# Designing a minibinder for a Mu-like prophage FluMu domain

An arginine on a strand of the target marks one edge of this binding site, which continues across a short loop to a helix rich in small residues. The target is a Mu-like prophage FluMu N-terminal domain-containing protein from Pseudomonadota, possibly just one domain of it. The binder is a helical protein of 93 residues.

Target sequence: MIIVTNASDNDIRRAAVTFKPGENKFKTGELSDGKRAQISAHPKLKVVVVEDRPIETKAQPKAQEKKS

Starting binder: SMLEDFKEMVETIIRIAEEEKKESDKKKEIEEFIRGLNELKRETEELLSLPGYKISEKELEKFEERADALWDKLAKSSPEVVESLLERIEANQ

A model of the two together, with the target as the first chain:
């Protein structure tokens, strides 16, 4: 998972993506290395790469699928 | 302007890539990457010199896609360099 934090109060556009103020979350692989680099070079955007959550998180995906 | 922002981004990446080149075993690959970025920089400078020119989002996307392609090429030949560059850029905030 990649989290891009827009530290400004306004939408910011870079690399064909618009970032709302605050945290913007992306799946691993959704942003190419080139897009990450272009985004990270913006002074108001901070990029943090986090290990993908295990799909087997018990509290979430399986329980919801059963109930819907 | 959006085009000036793009040029400044390219200049930042070039500066960081020059520092990585000093420490890397992949100097030739990094030089090719920098050469491609310098081509992009020159093209943006030419457009910025045109009186009244305003880049559209569609045209800016073409420049951003070309930058992305340079990153992709470097990642295929030298993935460890791309990881190092990303760390440098993210730390440079």
């Amino acid at each position: 998972m990649i989290i891009v934090t827009n530290a400004s109060d306004n939408d910011i556009r870079r690399a064909a993506v618009t970032f709302k103020p605050g945290e913007n979350k992306f799946k691993t692989g959704e942003l190419s290395d080139g897009k990450r680099a272009q985004i990270s070079a913006h002074p108001k955007l901070k990029v943090v790469v986090v290990e993908d959550r295990p799909i087997e998180t018990k509290a979430q995906p399986k329980a919801q699928e059963k109930k819907s | 302007s959006m085009l000036e922002d793009f040029k400044e981004m390219v200049e930042t990446i070039i500066r960081i890539a020059e520092e990585e080149k000093k420490e890397s075993d992949k100097k030739k690959e990094i030089e090719e990457f920098i050469r491609g970025l310098n081509e992009l920089k020159r093209e943006t400078e030419e457009l910025l010199s045109l009186p009244g020119y305003k880049i559209s989002e569609k045209e800016l996307e073409k420049f951003e896609e070309r930058a992305d392609a340079l990153w992709d090429k470097l990642a295929k030949s030298s993935p460890e360099v791309v990881e190092s560059l990303l760390e440098r850029i993210e730390a440079n905030q």

All structures and binding outcomes here come from prediction, and none has been measured. Each candidate is made from the best design so far, called the parent, and compared with it. Mutations are always in the binder.

## Helices 3 and 4 of the binder

In helix 3, Glu64 forms a salt bridge with the target's Arg13 and hydrogen bonds to the target backbone at Ala15 and Ala16. Is Glu64 to Val expected to enhance or reduce affinity?

It is expected to reduce it greatly, and the parent stays. Valine only grazes the target's Arg14, Ala15 and Gln38. A short, nonpolar side chain can neither pair with arginine nor accept hydrogen bonds, which probably explains the loss.

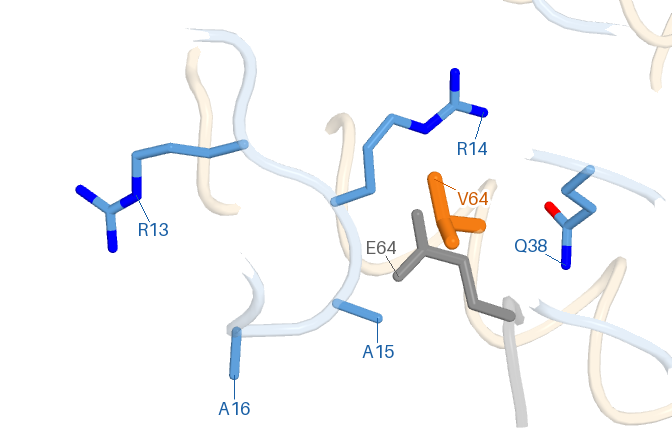
Glu64 to Val near target residues Arg13 to Ala16 and Gln38, with the old side chain gray, the new one orange and the target's residues blue. Dashes in these pictures mark polar contacts in a single prediction; the text goes by what most predictions agree on, which may be fewer bonds.

Lys54 lies in a loop without steady target contact, while Ile89 in helix 4 rests against the target's Ala37, Ser40 and Ala41. Should a candidate combining Lys54 to Arg with Ile89 to Leu be considered a downgrade?

No, it is a predicted upgrade, and both mutations are carried forward. Leu89 covers Ala37 and Ala41, the binder's Glu90 gains contact with the target's Val47, and Arg54 still has no steady partner. Leucine may suit the helix and this shallow surface better, but neither mutation can be credited alone.

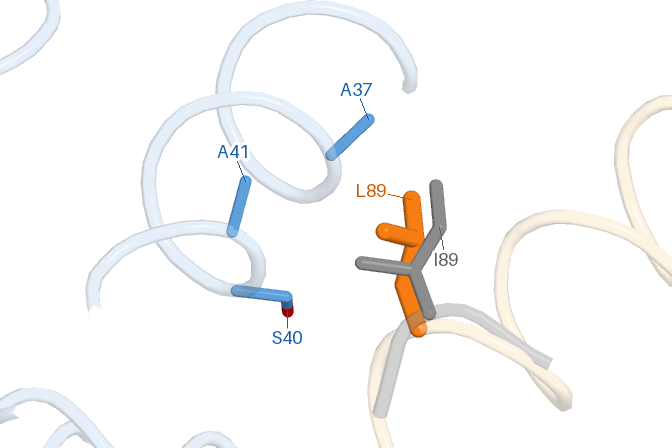
Ile89 to Leu beside the target's Ala37, Ser40 and Ala41.

Asp68 in helix 3 hydrogen bonds to the target's Ser32 and to the backbone of Gly34, which it also lies against. With Asp68 to Asn, does the binder gain or lose affinity?

It loses predicted affinity, so aspartate stays. Asparagine keeps the bond to Ser32 but trades the Gly34 contacts for a bond to the backbone of Lys35. The start of a helix, with its exposed backbone NH groups, often favors a negative charge, and that may be what is missing.

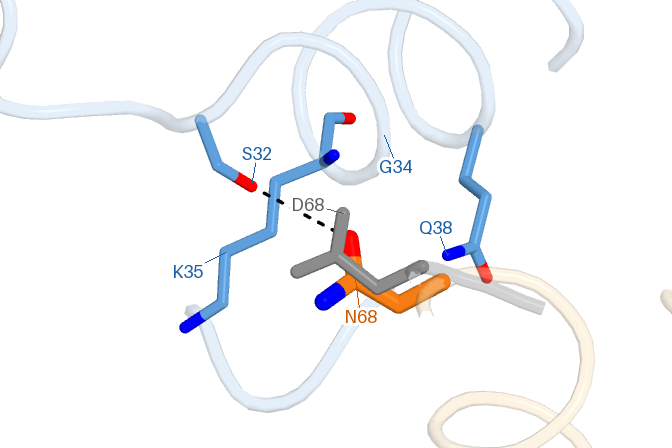
Asp68 to Asn with the target's Ser32, Gly34, Lys35 and Gln38.

Leu89 sits over the target's Ala37 and Ala41. If Leu89 to Pro were adopted, would it be worth keeping?

No, modelled binding declines sharply. Proline makes no lasting target contact, and neighboring Glu90 loses both its salt bridge to the target's Arg36 and its contact with Val47. Lacking a backbone NH, proline probably distorts the end of helix 4.

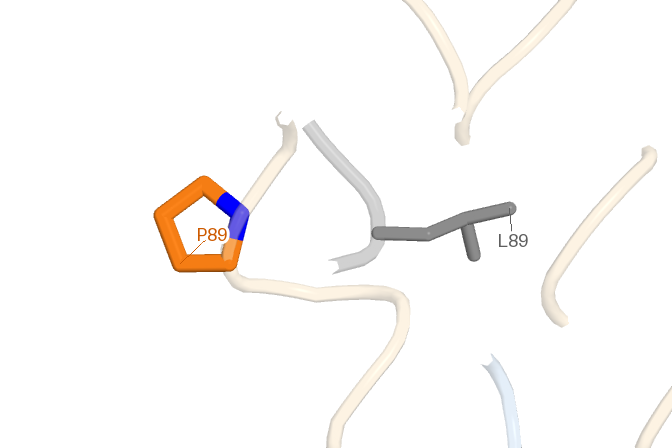
Leu89 to Pro, with the parent binder laid onto the new pose.

Would Leu89 to Trp, over the same target alanines, be expected to enhance or reduce affinity?

The expected effect is a large reduction, and leucine remains. This candidate cannot be placed on the target with confidence, so there are no new contacts to interpret. The indole ring may simply be too large for the space between the helices.

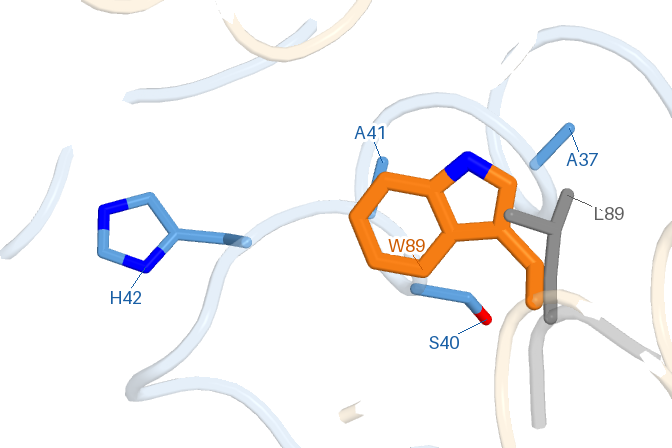
Leu89 to Trp, laid onto the parent's pose, with the target's Ala37, Ser40, Ala41 and His42.

## Helices 1 and 3 and the target's charged residues

In the parent, Glu61 of helix 3 pairs with the target's Arg13 and touches Ala16. Does Glu61 to Pro count as a downgrade?

Yes, it is a predicted downgrade and is dropped. Proline merely brushes Arg13, and the binder's Glu64 loses its hold on the target's Ala15. Asp68 picks up polar contacts with the target's Lys35 and Gln38, but these apparently do not make up for a lost charge pair and a possibly strained helix.

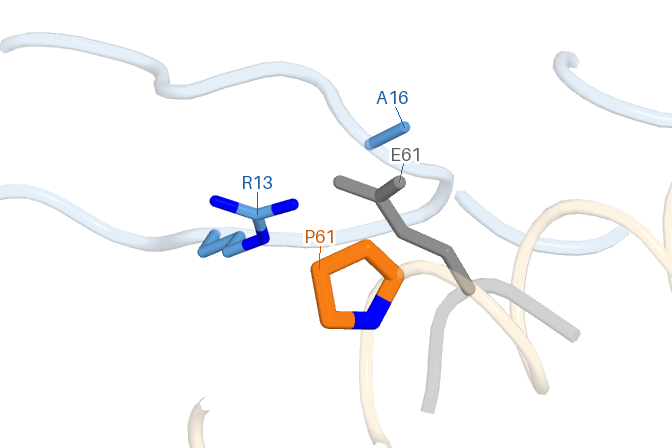
Glu61 to Pro beside the target's Arg13 and Ala16.

Met9 in helix 1 lies against the target's Arg14, Gln38 and Ala41. Does Met9 to Glu gain or lose affinity for the target?

It is computed to lose affinity, so methionine stays. Glutamate forms a salt bridge with Arg14 and touches Ala41 and His42, but leaves Gln38. The binder's Asp5 also loses a hydrogen bond from its backbone to Arg14. Taking a charge partly out of water may cost more than the new pairing returns.

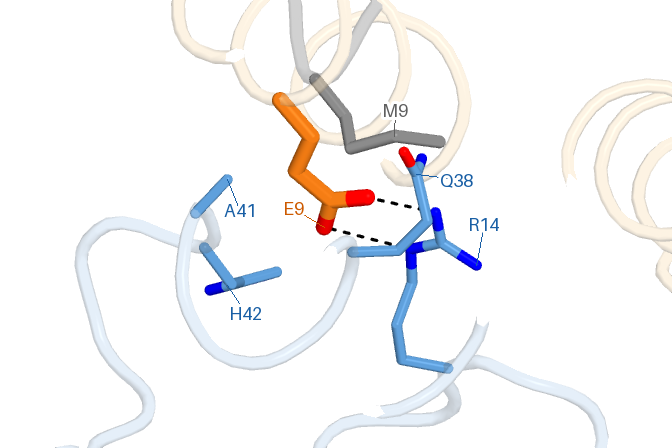
Met9 to Glu among the target's Arg14, Gln38, Ala41 and His42.

Asp68 still bonds to the target's Ser32 and Gly34. Would Asp68 to Tyr be worth keeping for binding purposes?

No, predicted binding falls steeply. Tyrosine spreads over the target's Ala15, Gly34, Lys35 and Gln38 but gives up aspartate's hydrogen bonds, and the binder's Glu64 loses its salt bridge to Arg13. Like asparagine, it removes the charge, and its bulk probably also disturbs the neighboring polar contacts.

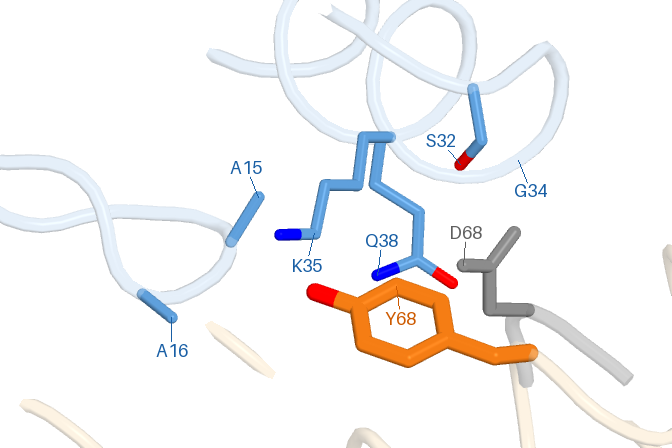
Asp68 to Tyr with the target's Ala15, Ala16, Ser32, Gly34, Lys35 and Gln38.

Ala75 in helix 3 only just reaches the target's Asp33. Is Ala75 to Arg expected to be affinity-enhancing or affinity-reducing?

It is expected to be reducing, and alanine is retained. Arginine does form a salt bridge with Asp33, but the binder's Asp72 ends up near that same negative charge. Meanwhile Glu64 loses its bonds to the target's Arg13 and Ala16. The new pair seems to come at the expense of more useful ones.

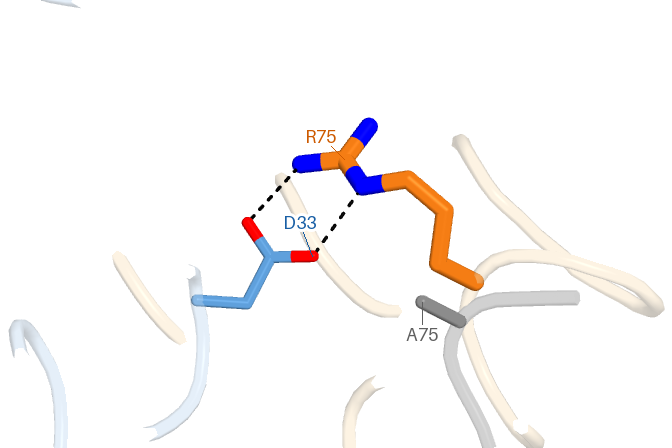
Ala75 to Arg next to the target's Asp33.

Glu64 ties the parent to the target's Arg13 and the backbone of Ala15 and Ala16. Should Glu64 to Lys be considered a downgrade?

Yes, a severe one by prediction, and it is discarded. No reliable bound arrangement emerges. Lysine would presumably repel Arg13, and like valine it cannot accept hydrogen bonds from the loop, so both results suggest a need for the carboxylate.

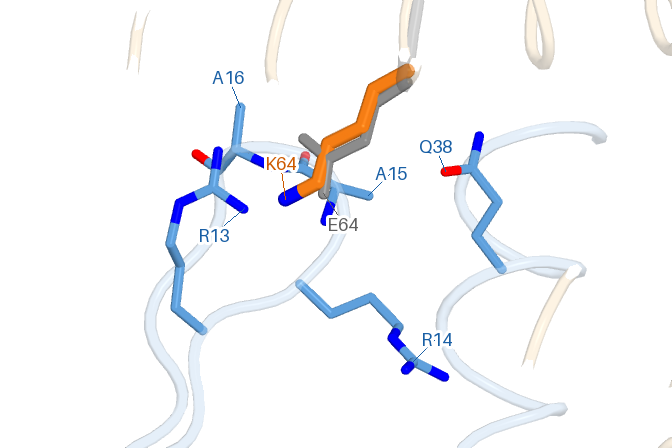
Glu64 to Lys, laid onto the parent's pose, with target residues Arg13 to Ala16 and Gln38.

## Around the target's Gln38 and the binder's tail

Ala67 in helix 3 makes only glancing contact with the target's Gln38. Does the binder gain or lose affinity with Ala67 to Val?

It gains predicted affinity, and this candidate becomes the parent. Valine settles against Gln38 with no other change in contacts. Its added methyl groups probably fill a small gap without displacing anything.

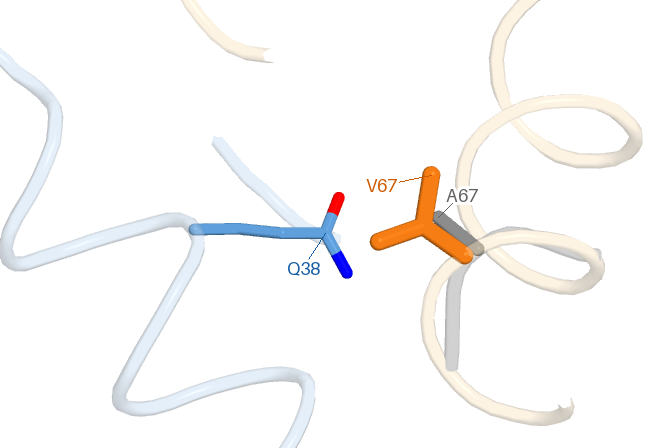
Ala67 to Val beside the target's Gln38.

Met9 continues to span the target's Arg14, Gln38 and Ala41. If Met9 to Val were adopted, would it be worth keeping?

No, computed binding declines a great deal. Valine touches Gln38, Ala41 and His42 but no longer Arg14. The binder's Asp5 gains salt bridges to the target's Arg14 and Lys44, while Glu64 loses Arg13 and Asp68 loses its hydrogen bonds. The shorter, branched side chain may shift the binder toward helix 1 at the expense of helix 3.

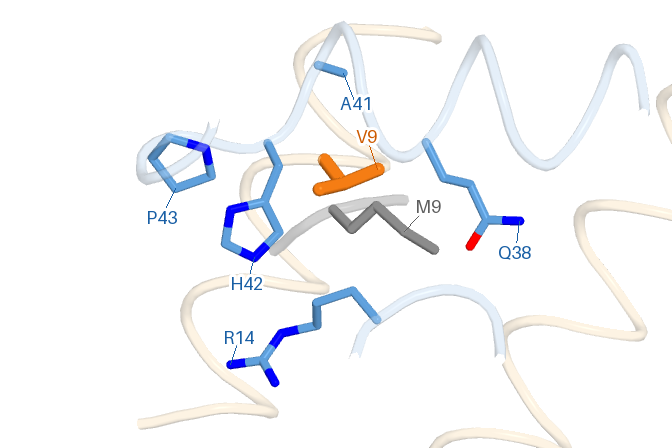
Met9 to Val among the target's Arg14, Gln38, Ala41, His42 and Pro43.

Glu90 in helix 4 pairs with the target's Arg36 and touches Val47. The terminal Gln93 rests on the target's Lys46 and hydrogen bonds to the backbone of Ser40, Leu45 and Val47. Are Glu90 to Ile and Gln93 to Trp together expected to enhance or reduce affinity?

They are expected to reduce it markedly, and neither is kept. Isoleucine retains the Val47 contact without the salt bridge, and tryptophan finds no stable place on the target. The lost polar bonds are the likely cause, though the effect cannot be divided between the mutations.

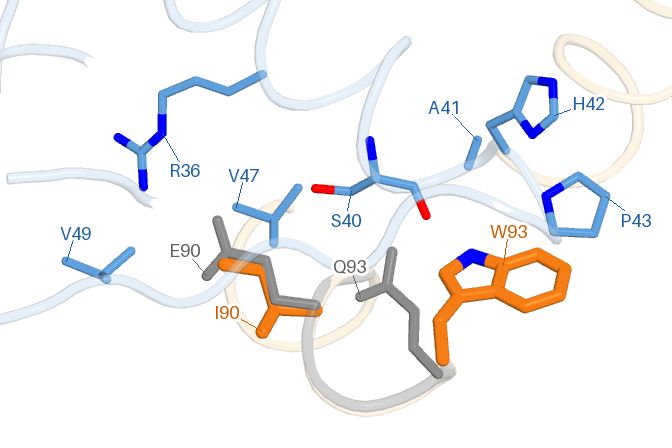
Gln93 to Trp and Glu90 to Ile near the target's Arg36, Ser40, Ala41 and Val47.

## The nonpolar face over the target's helix

Trp71 in helix 3 covers the target's Gly34 and Ala37. Is Trp71 to Phe a downgrade from the parent?

No, it is a modelled upgrade and is carried forward. Phenylalanine covers the same residues, and the binder's Glu57 gains a salt bridge to the target's Arg13. The smaller ring may sit more comfortably on this flat patch, although the local contacts do not show why.

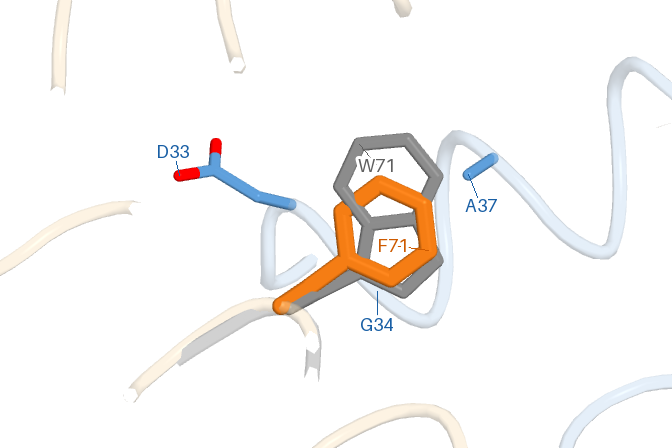
Trp71 to Phe over the target's Asp33, Gly34 and Ala37.

Ile13 in helix 1 touches the target's Ala37. Does Ile13 to Leu gain or lose affinity?

Neither: predicted affinity is about the same, and the parent stays. Leucine keeps the Ala37 contact, so either aliphatic shape seems to serve. The salt bridge from the binder's Glu57 to the target's Arg13 disappears, which suggests that it contributes little.

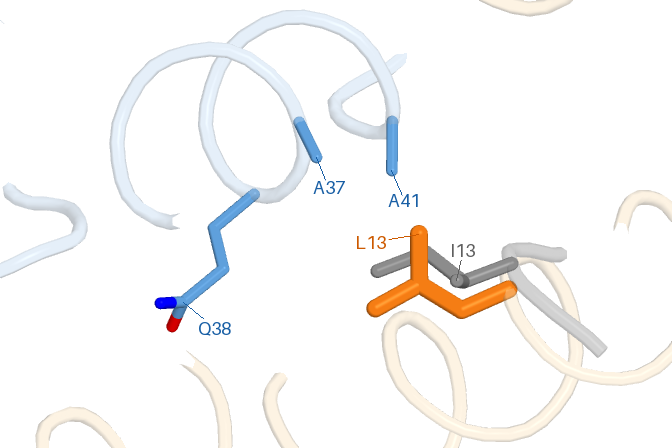
Ile13 to Leu near the target's Ala37, Gln38 and Ala41.

In this parent, Met9 lies against the target's Arg14 and Gln38. Would Met9 to Leu be worth keeping?

No, predicted binding drops heavily. Leucine touches the same residues, the binder's Asp68 gains contact with the target's Gly34, and Glu57 again loses its salt bridge. These contacts do not explain so large a fall. Taken with glutamate and valine, the result suggests that the position suits a slender, flexible, nonpolar side chain.

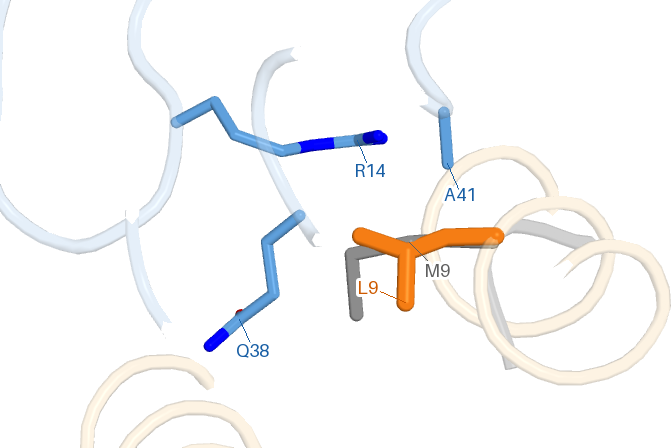
Met9 to Leu with the target's Arg14, Gln38 and Ala41.

## What the target wants from a binder

The best design carries Lys54 to Arg, Ala67 to Val, Trp71 to Phe and Ile89 to Leu. It is predicted to bind far better than the starting design, with a confidently modelled interface.

Final binder: SMLEDFKEMVETIIRIAEEEKKESDKKKEIEEFIRGLNELKRETEELLSLPGYRISEKELEKFEERVDALFDKLAKSSPEVVESLLERLEANQ

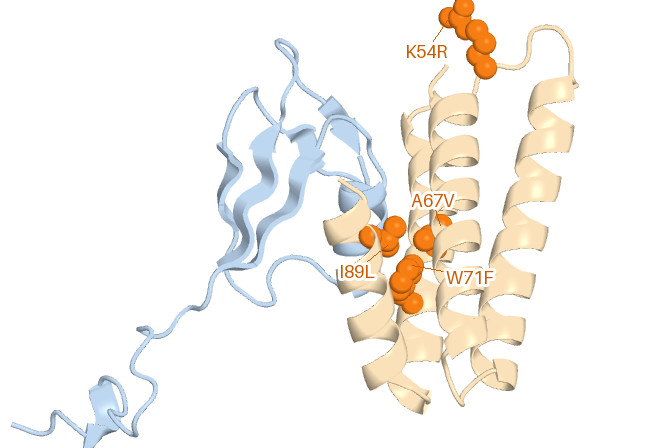
The final complex, with the target pale blue, the binder pale orange and the side chains that differ from the start as orange spheres.

The predictions favor acidic side chains along helix 3: Glu64 for the target's Arg13 and loop backbone, Glu61 for Arg13, and Asp68 for Ser32. At the tail, they favor keeping Glu90 and Gln93, tested only as a pair, against the target's Arg36 and nearby backbone.

Over the target's helix, they favor moderately sized nonpolar residues: Val67 against Gln38, Phe71 over Gly34 and Ala37, Leu89 over Ala37, and isoleucine or leucine at binder position 13. Position 9 does best with methionine, reaching the target's Arg14 and Gln38. The binder's Val82 and Leu86 also cover this helix but are untested.

The predictions argue against proline at positions 61 and 89, large rings at 68 and 89, and removing or reversing the charge at 64. They also discourage adding a salt bridge at 9 or 75, where the new pair comes with the loss of existing contacts.